A nanobody against a DUF3791 domain-containing protein

The starting design is a nanobody that rests all three CDR loops on a mostly helical surface of its target, a DUF3791 domain-containing protein from Bacillota. Every structure here, and every gain, loss or tie, is computed rather than measured.

Target: MSEQEELTFMQTRLIRLASEEWHMPVERVVELFRKADVFDYIETGYGIFHCEGDEAVLEDIAEFLERKGISVNA

Starting design: DVQLQASGGGSVQAGGSLRLSCVASQNVSIFRLQGWYRQVPGSQRERVALIARSGTDYAGSVEGRFTISRDNAKNSIYLQMNNLKPEDSAVYYCRALSGRSYWGQGTQVTVSS

The two are predicted to dock like this:
């Protein structure tokens, strides 16, 4: 499996997990991630993030969004 | 607003070493990702090294030769570059990422054969 495919799978898993944890429809999570540059953030940090649990990465993404002024805490 | 100041570039012969520094103007303990990128004219910036609380990541071409480190008390990250090669010649930029990207102005590294 290529590194690009692994990145895509990780992004997909994180979208699903965010939808569940933030009680937000998947399409809303996708739009939020696109608008706030979260997909680029995940790609930038992939070399570190892929060694972590998805829950830990999602907590990091929530902090990234908070720094942009976006709260997603449930 | 955060400003990043990169320094430590210069000219060395192949096999030599340099240490780059990047100091932030304020409040850097909150950055999730920090790192170094490099760019030669006509190319895109490429990742050299990243550091986060949980680990580090290196481009394959520099792994084993370069070491990124962080000193939160001095609001700084560093790049120790050993066994330099002519292909390492580039402008090196530091980056800090915490909701948005902050970039330093760059420092030139030139490695002669």
């Amino acid at each position: 499996m290529s590194e690009q495919e692994e990145l895509t799978f990780m992004q997909t898993r994180l979208i699903r997990l965010a939808s569940e944890e933030w009680h937000m429809p998947v399409e809303r999570v996708v739009e939020l991630f696109r608008k706030a540059d979260v997909f680029d953030y995940i790609e930038t940090g992939y070399g570190i993030f892929h060694c972590e649990g998805d829950e830990a990465v999602l907590e990091d993404i929530a902090e990234f969004l908070e720094r942009k002024g976006i709260s997603v805490n449930a | 607003d955060v400003q990043l100041q990169a320094s430590g570039g210069g000219s060395v012969q192949a096999g030599g070493s340099l240490r780059l520094s990047c100091v932030a103007s304020q409040n850097v303990s909150i950055f999730r990702l920090q790192g170094w990128y490099r760019q030669v004219p006509g190319s895109q910036r490429e990742r050299v090294a990243l550091i986060a609380r949980s680990g580090t990541d290196y481009a394959g071409s520099v792994e084993g030769r370069f070491t990124i480190s962080r000193d939160n008390a001095k609001n700084s990250i560093y790049l120790q570059m050993n066994n330099l090669k002519p292909e390492d010649s580039a402008v090196y930029y530091c980056r800090a990422l915490s909701g948005r990207s902050y970039w330093g102005q760059g420092t030139q590294v030139t490695v002669s054969s």

Numbering is sequential along each chain, with no antibody scheme. In CDR1, Ile30 lies against target Arg67, Arg32 meets target Tyr41 and forms salt bridges with Asp60 and Glu63, and Leu33 covers target Tyr41, Thr44 and Gly45. In CDR2, Ala52 and Asp57 lean on target Ile48, while Ser54 hydrogen-bonds to target Glu52. In CDR3, Leu97 touches target Tyr41 and Thr44, Ser98 hydrogen-bonds to target Arg67, and Gly99 makes a backbone hydrogen bond to target Lys68.

Each candidate changes the template, meaning the best binder so far, and is compared with it.

Ser98Trp + Gly99Gln would impair recognition of the target: true? True, recognition is predicted to suffer. The small CDR3 residues hydrogen-bond to target Arg67 and Lys68, whereas the bulkier candidate cannot be placed reliably. Crowding is possible, but neither change can be singled out.

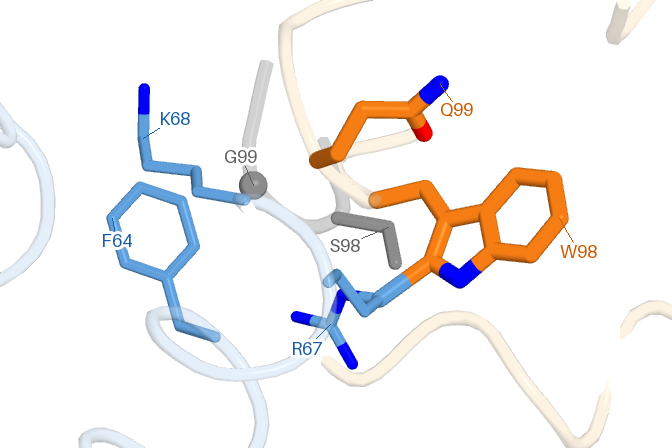
Ser98Trp + Gly99Gln near target Phe64, Arg67 and Lys68, with old side chains gray, new ones orange and target residues blue. Each close-up shows one of several predicted models, with close polar atoms joined by dashes; the text counts only contacts that most of the models share.

Does Asp57Glu leave the nanobody binding better or worse than the template? Worse, by prediction. Aspartate in CDR2 sits against target Gly47 and Ile48, while glutamate yields no dependable binding geometry. The charge is the same, so the extra length may be the trouble.

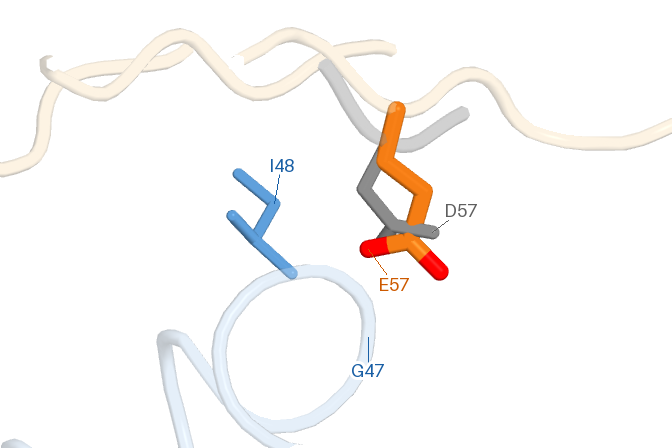
Asp57Glu beside target Gly47 and Ile48.

What is the verdict on Asp57Asn: a help, a hindrance or neither? A predicted hindrance. Asparagine roughly keeps the shape that fits against target Gly47 and Ile48 but drops the charge, and placement is again uncertain. Both length and charge seem to matter here.

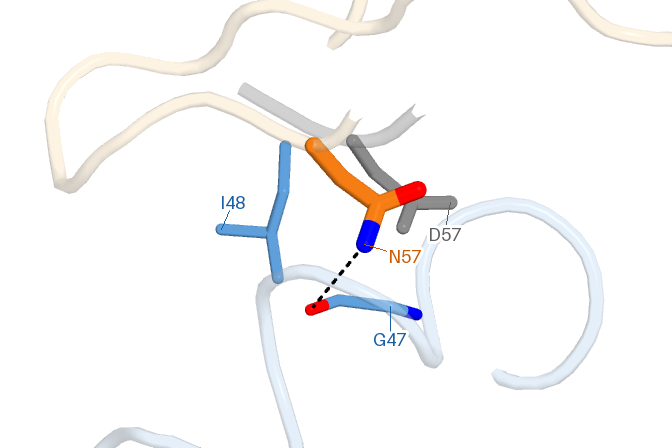
Asp57Asn beside target Gly47 and Ile48.

Does Leu33Tyr damage the interface? Yes, modelled binding suffers greatly. The CDR1 leucine lies on target Tyr41, Thr44 and Gly45, and no convincing complex emerges with tyrosine. There may be too little room for a ring so near the helix.

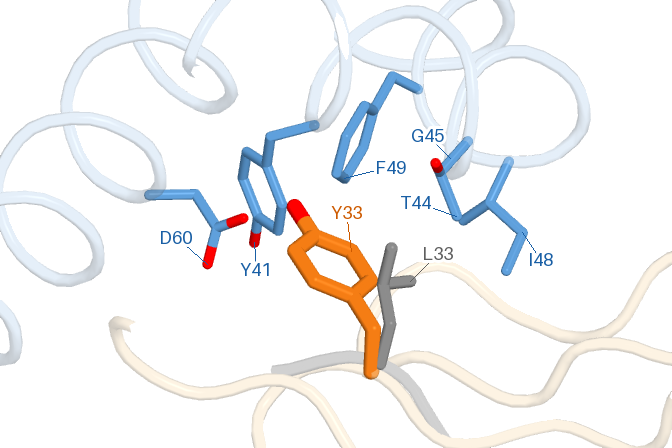
Leu33Tyr laid onto the template's pose, near target Tyr41, Thr44 and Gly45.

Is Arg32Leu likely to strengthen binding? Yes, the predicted gain is large, and this becomes the template. The CDR1 residue gives up its salt bridges to target Asp60 and Glu63, keeps Tyr41, and now nestles against Glu63, Phe64 and Arg67. Elsewhere, binder Ile30 stops packing against target Arg67, and Leu97 leaves target Thr44. Covering aromatic rings with a hydrophobic side chain probably repays more than the charge pairs do.

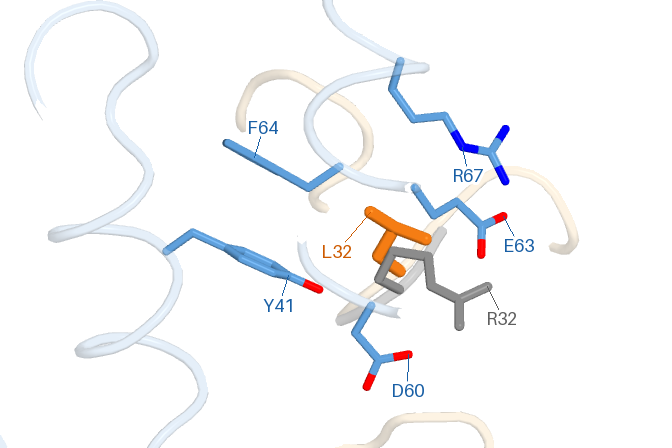
Arg32Leu among target Tyr41, Asp60, Glu63, Phe64 and Arg67.

Ser54Trp would impair recognition: true? True, and severely so in the prediction. The CDR2 serine hydrogen-bonds to target Glu52, which tryptophan only grazes. The large ring apparently offers nothing to replace that bond.

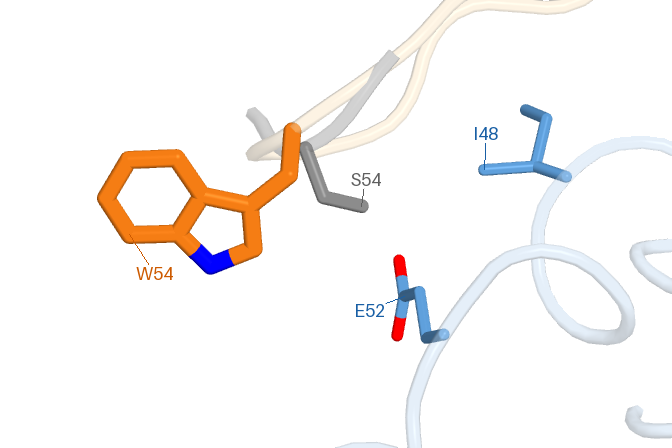
Ser54Trp near target Ile48 and Glu52.

Is binding better or worse with Gly99Tyr? Neither; computed binding looks about equal, and the template stays. This CDR3 position keeps its backbone hydrogen bond to target Lys68 and adds packing against Arg67 and Lys68. Extra contact does not necessarily bring a gain.

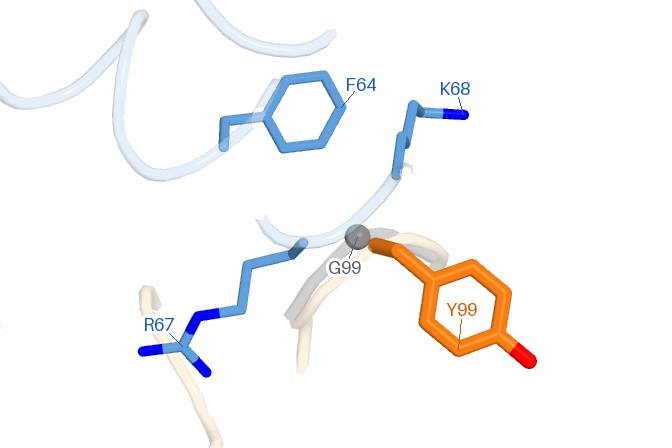
Gly99Tyr near target Phe64, Arg67 and Lys68.

Would you call Ile30Thr + Ser98Thr a help, a hindrance or neither? Neither, really, as modelled, so the pair is left behind. In CDR1, position 30 keeps the backbone hydrogen bond it makes to target Arg67 in the template. In CDR3, Thr98 hydrogen-bonds to that arginine, which Ser98 now only brushes, yet no net benefit follows.

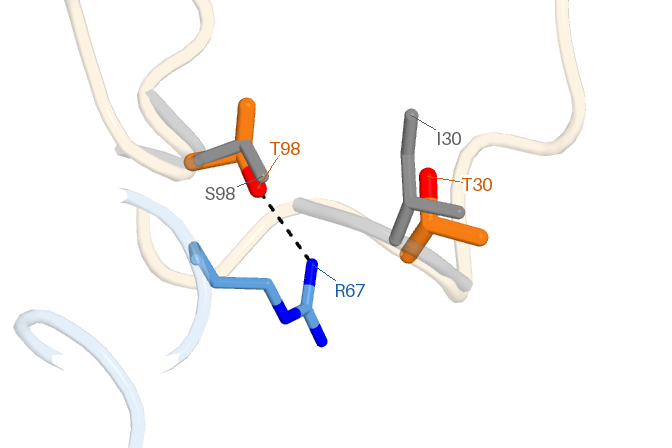
Ile30Thr + Ser98Thr around target Arg67.

Can you tell whether Leu50Phe + Arg95Lys damages the interface? Yes, binding is expected to suffer badly. Both original residues, in CDR2 and CDR3 respectively, scarcely reach the target. Both replacements press on target Thr44, and Lys95 adds a hydrogen bond to it and a salt bridge to target Asp40. Binder Leu33 gains target Gly45, while Leu97 trades target Phe64 for Thr44. Losing Phe64 may outweigh the additions, though the two changes cannot be separated.

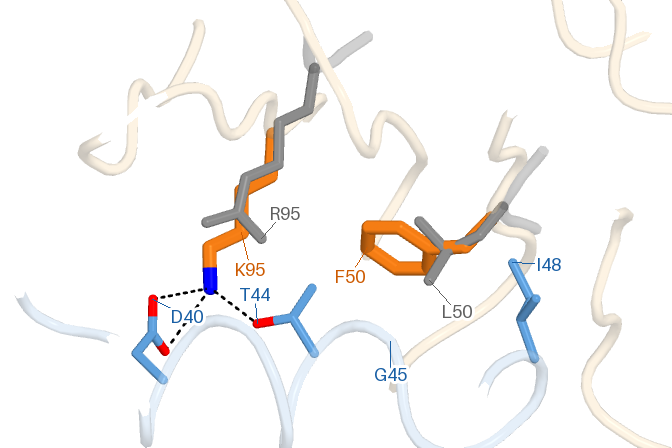
Leu50Phe + Arg95Lys near target Asp40, Thr44, Gly45 and Ile48.

Is Leu97Phe likely to strengthen binding? No, it is predicted to weaken it sharply. The CDR3 leucine spans target Tyr41 and Phe64, but phenylalanine holds only Tyr41. Binder Ser29 gains a backbone hydrogen bond to target Arg67, and Leu33 picks up target Gly45, seemingly too little to offset a ring that fits poorly.

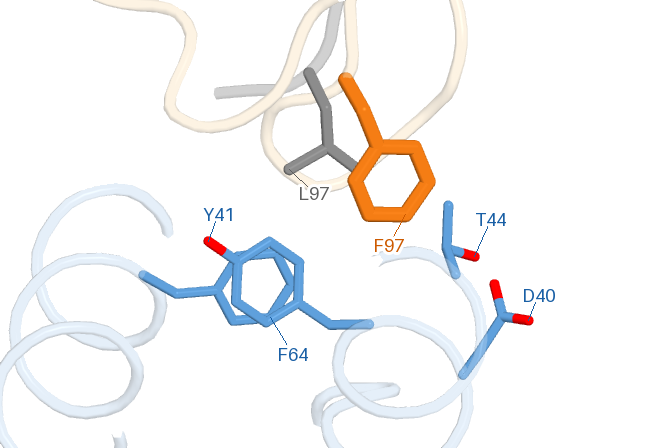
Leu97Phe near target Tyr41, Thr44 and Phe64.

Gly55Val would impair recognition: true? True, the computed loss is large. The CDR2 glycine hardly meets target Ile48; valine rests on it, but neighboring Ser54 loses its hydrogen bond to target Glu52. The loop may need glycine's backbone freedom to aim that serine.

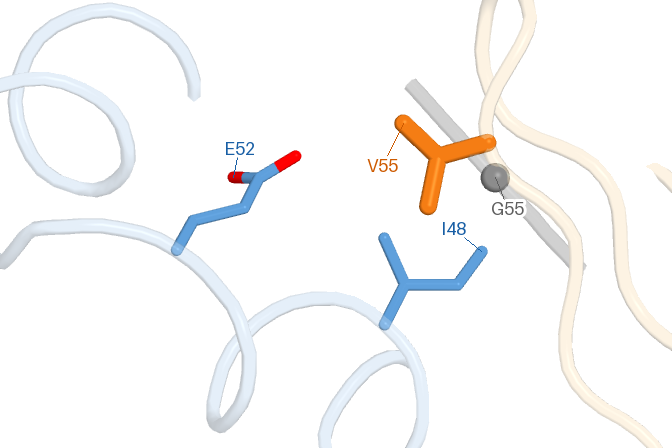
Gly55Val near target Ile48 and Glu52.

Does Ile30Trp leave the nanobody holding the target more or less firmly than the template does? Far less firmly, the prediction says. Tryptophan lies against target Phe64 and Arg67, replacing this CDR1 position's backbone hydrogen bond to Arg67. Binder Leu32 loses target Glu63 and Arg67, and Leu97 loses Phe64, although Leu33 gains target Gly45 and Leu50 gains Thr44. The ring appears to displace better-placed neighbors.

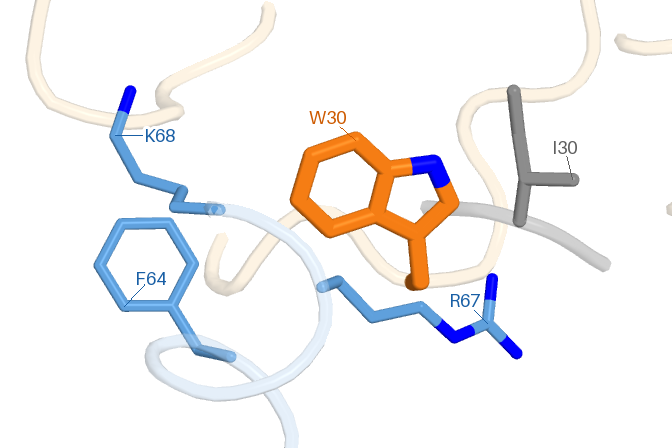
Ile30Trp near target Phe64, Arg67 and Lys68.

What is the verdict on Ile30Glu + Leu97Ile: help, hindrance or neither? A predicted help, and both changes enter the template. Glu30 retains the backbone hydrogen bond to target Arg67, Ile97 still spans target Tyr41 and Phe64, and binder Ser98 regains its hydrogen bond to Arg67. A negative charge near the arginine could contribute, as could isoleucine's different branching, but neither is tested alone.

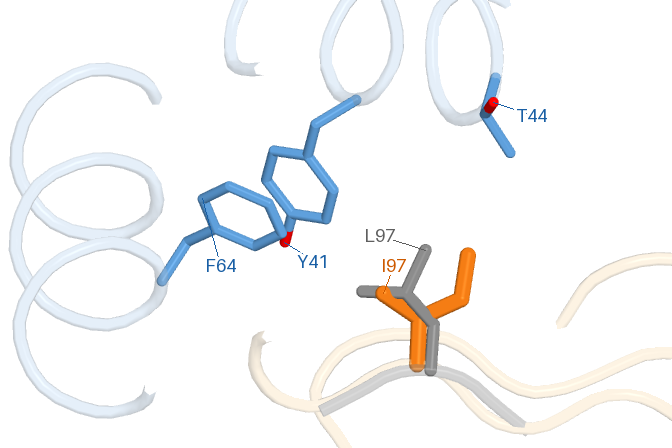
Leu97Ile near target Tyr41, Thr44 and Phe64.

Does Leu33Ile damage the interface? No, it is expected to benefit binding, and it is carried forward. In the template, this CDR1 leucine touches target Tyr41 and Phe49, whereas isoleucine keeps only Tyr41. The contacts do not explain the gain.

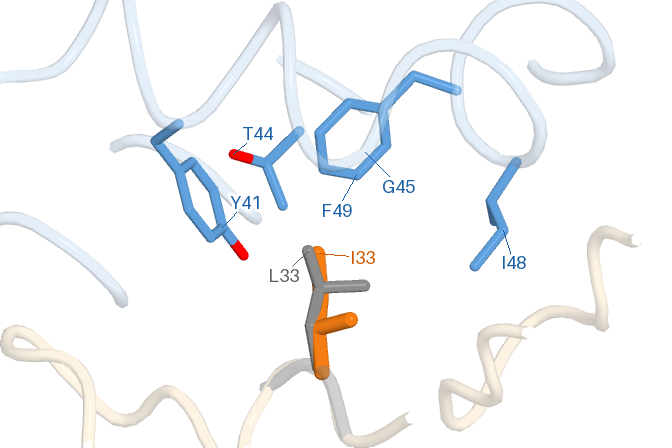
Leu33Ile near target Tyr41, Thr44, Gly45 and Phe49.

Is Gly55Leu likely to strengthen binding? No, modelled binding weakens. Where glycine just skims target Ile48, leucine leans on both Ile48 and Glu52, and binder Ser54 loses its hydrogen bond. Valine costs the same bond, which supports the idea that this spot in CDR2 needs to stay small or flexible.

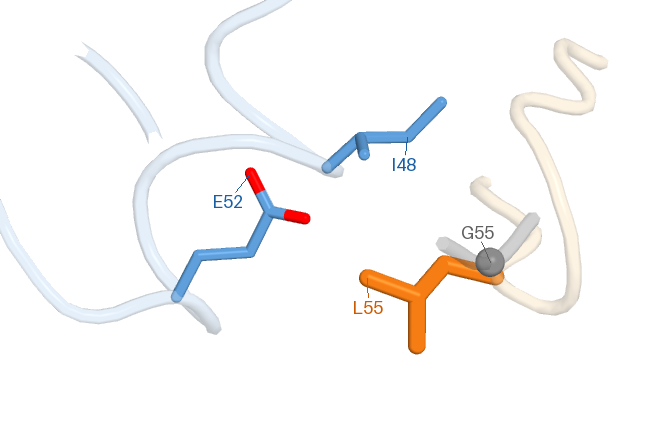
Gly55Leu near target Ile48 and Glu52.

Glu30Asp would impair recognition: true? Not true; predicted recognition stays about steady, and the template keeps glutamate. Both acidic residues make the backbone hydrogen bond from CDR1 to target Arg67, which plausibly depends little on side-chain length.

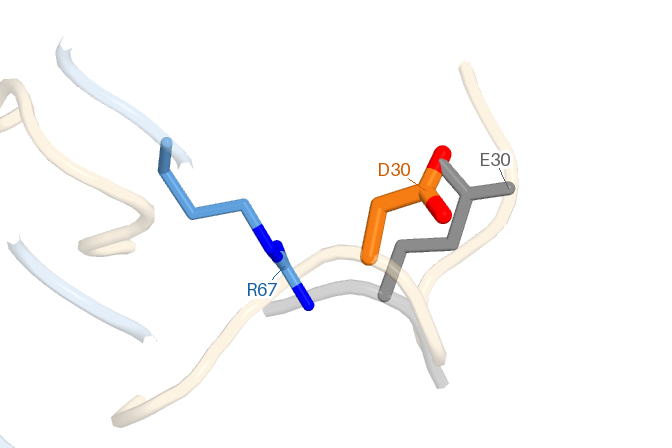
Glu30Asp beside target Arg67.

The best design overall carries Ile30Glu + Arg32Leu + Leu33Ile + Leu97Ile. It is predicted to bind far better than the starting design, and its interface is modelled with confidence.

Final design: DVQLQASGGGSVQAGGSLRLSCVASQNVSEFLIQGWYRQVPGSQRERVALIARSGTDYAGSVEGRFTISRDNAKNSIYLQMNNLKPEDSAVYYCRAISGRSYWGQGTQVTVSS

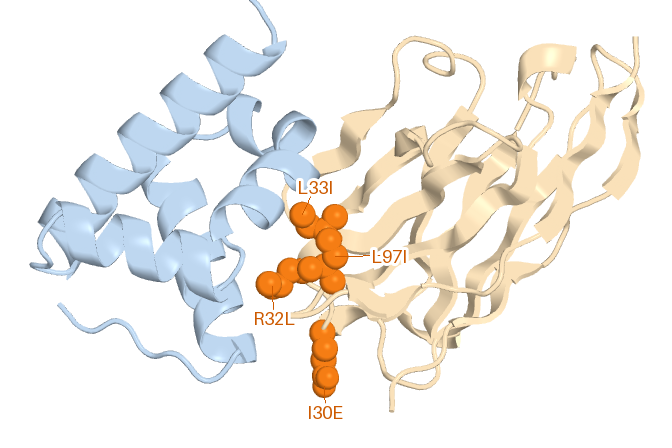
The whole final complex, with the target pale blue, the binder pale orange and side chains that differ from the start as orange spheres.

What does this target want from a binder? The predictions favor medium-sized, branched hydrophobic side chains on its aromatic patch: binder Leu32 and Ile97 against target Tyr41 and Phe64, and Ile33 against Tyr41. Leucine at 32 is much preferred to a salt-bridging arginine.

Around that core, they favor keeping the hydrogen bonds from binder Ser54 to target Glu52, from positions 30 and 98 to target Arg67, and from position 99 to target Lys68. Either acidic residue serves at 30, and 99 tolerates tyrosine, while Gly55 and Asp57 fare better than the replacements tried.

The predictions argue against the aromatic replacements tried at binder positions 30, 33, 54 and 97, and against the pairs Ser98Trp + Gly99Gln and Leu50Phe + Arg95Lys. Added contacts look like a poor trade whenever they cost the hold of position 97 on target Phe64 or the hydrogen bond to target Glu52.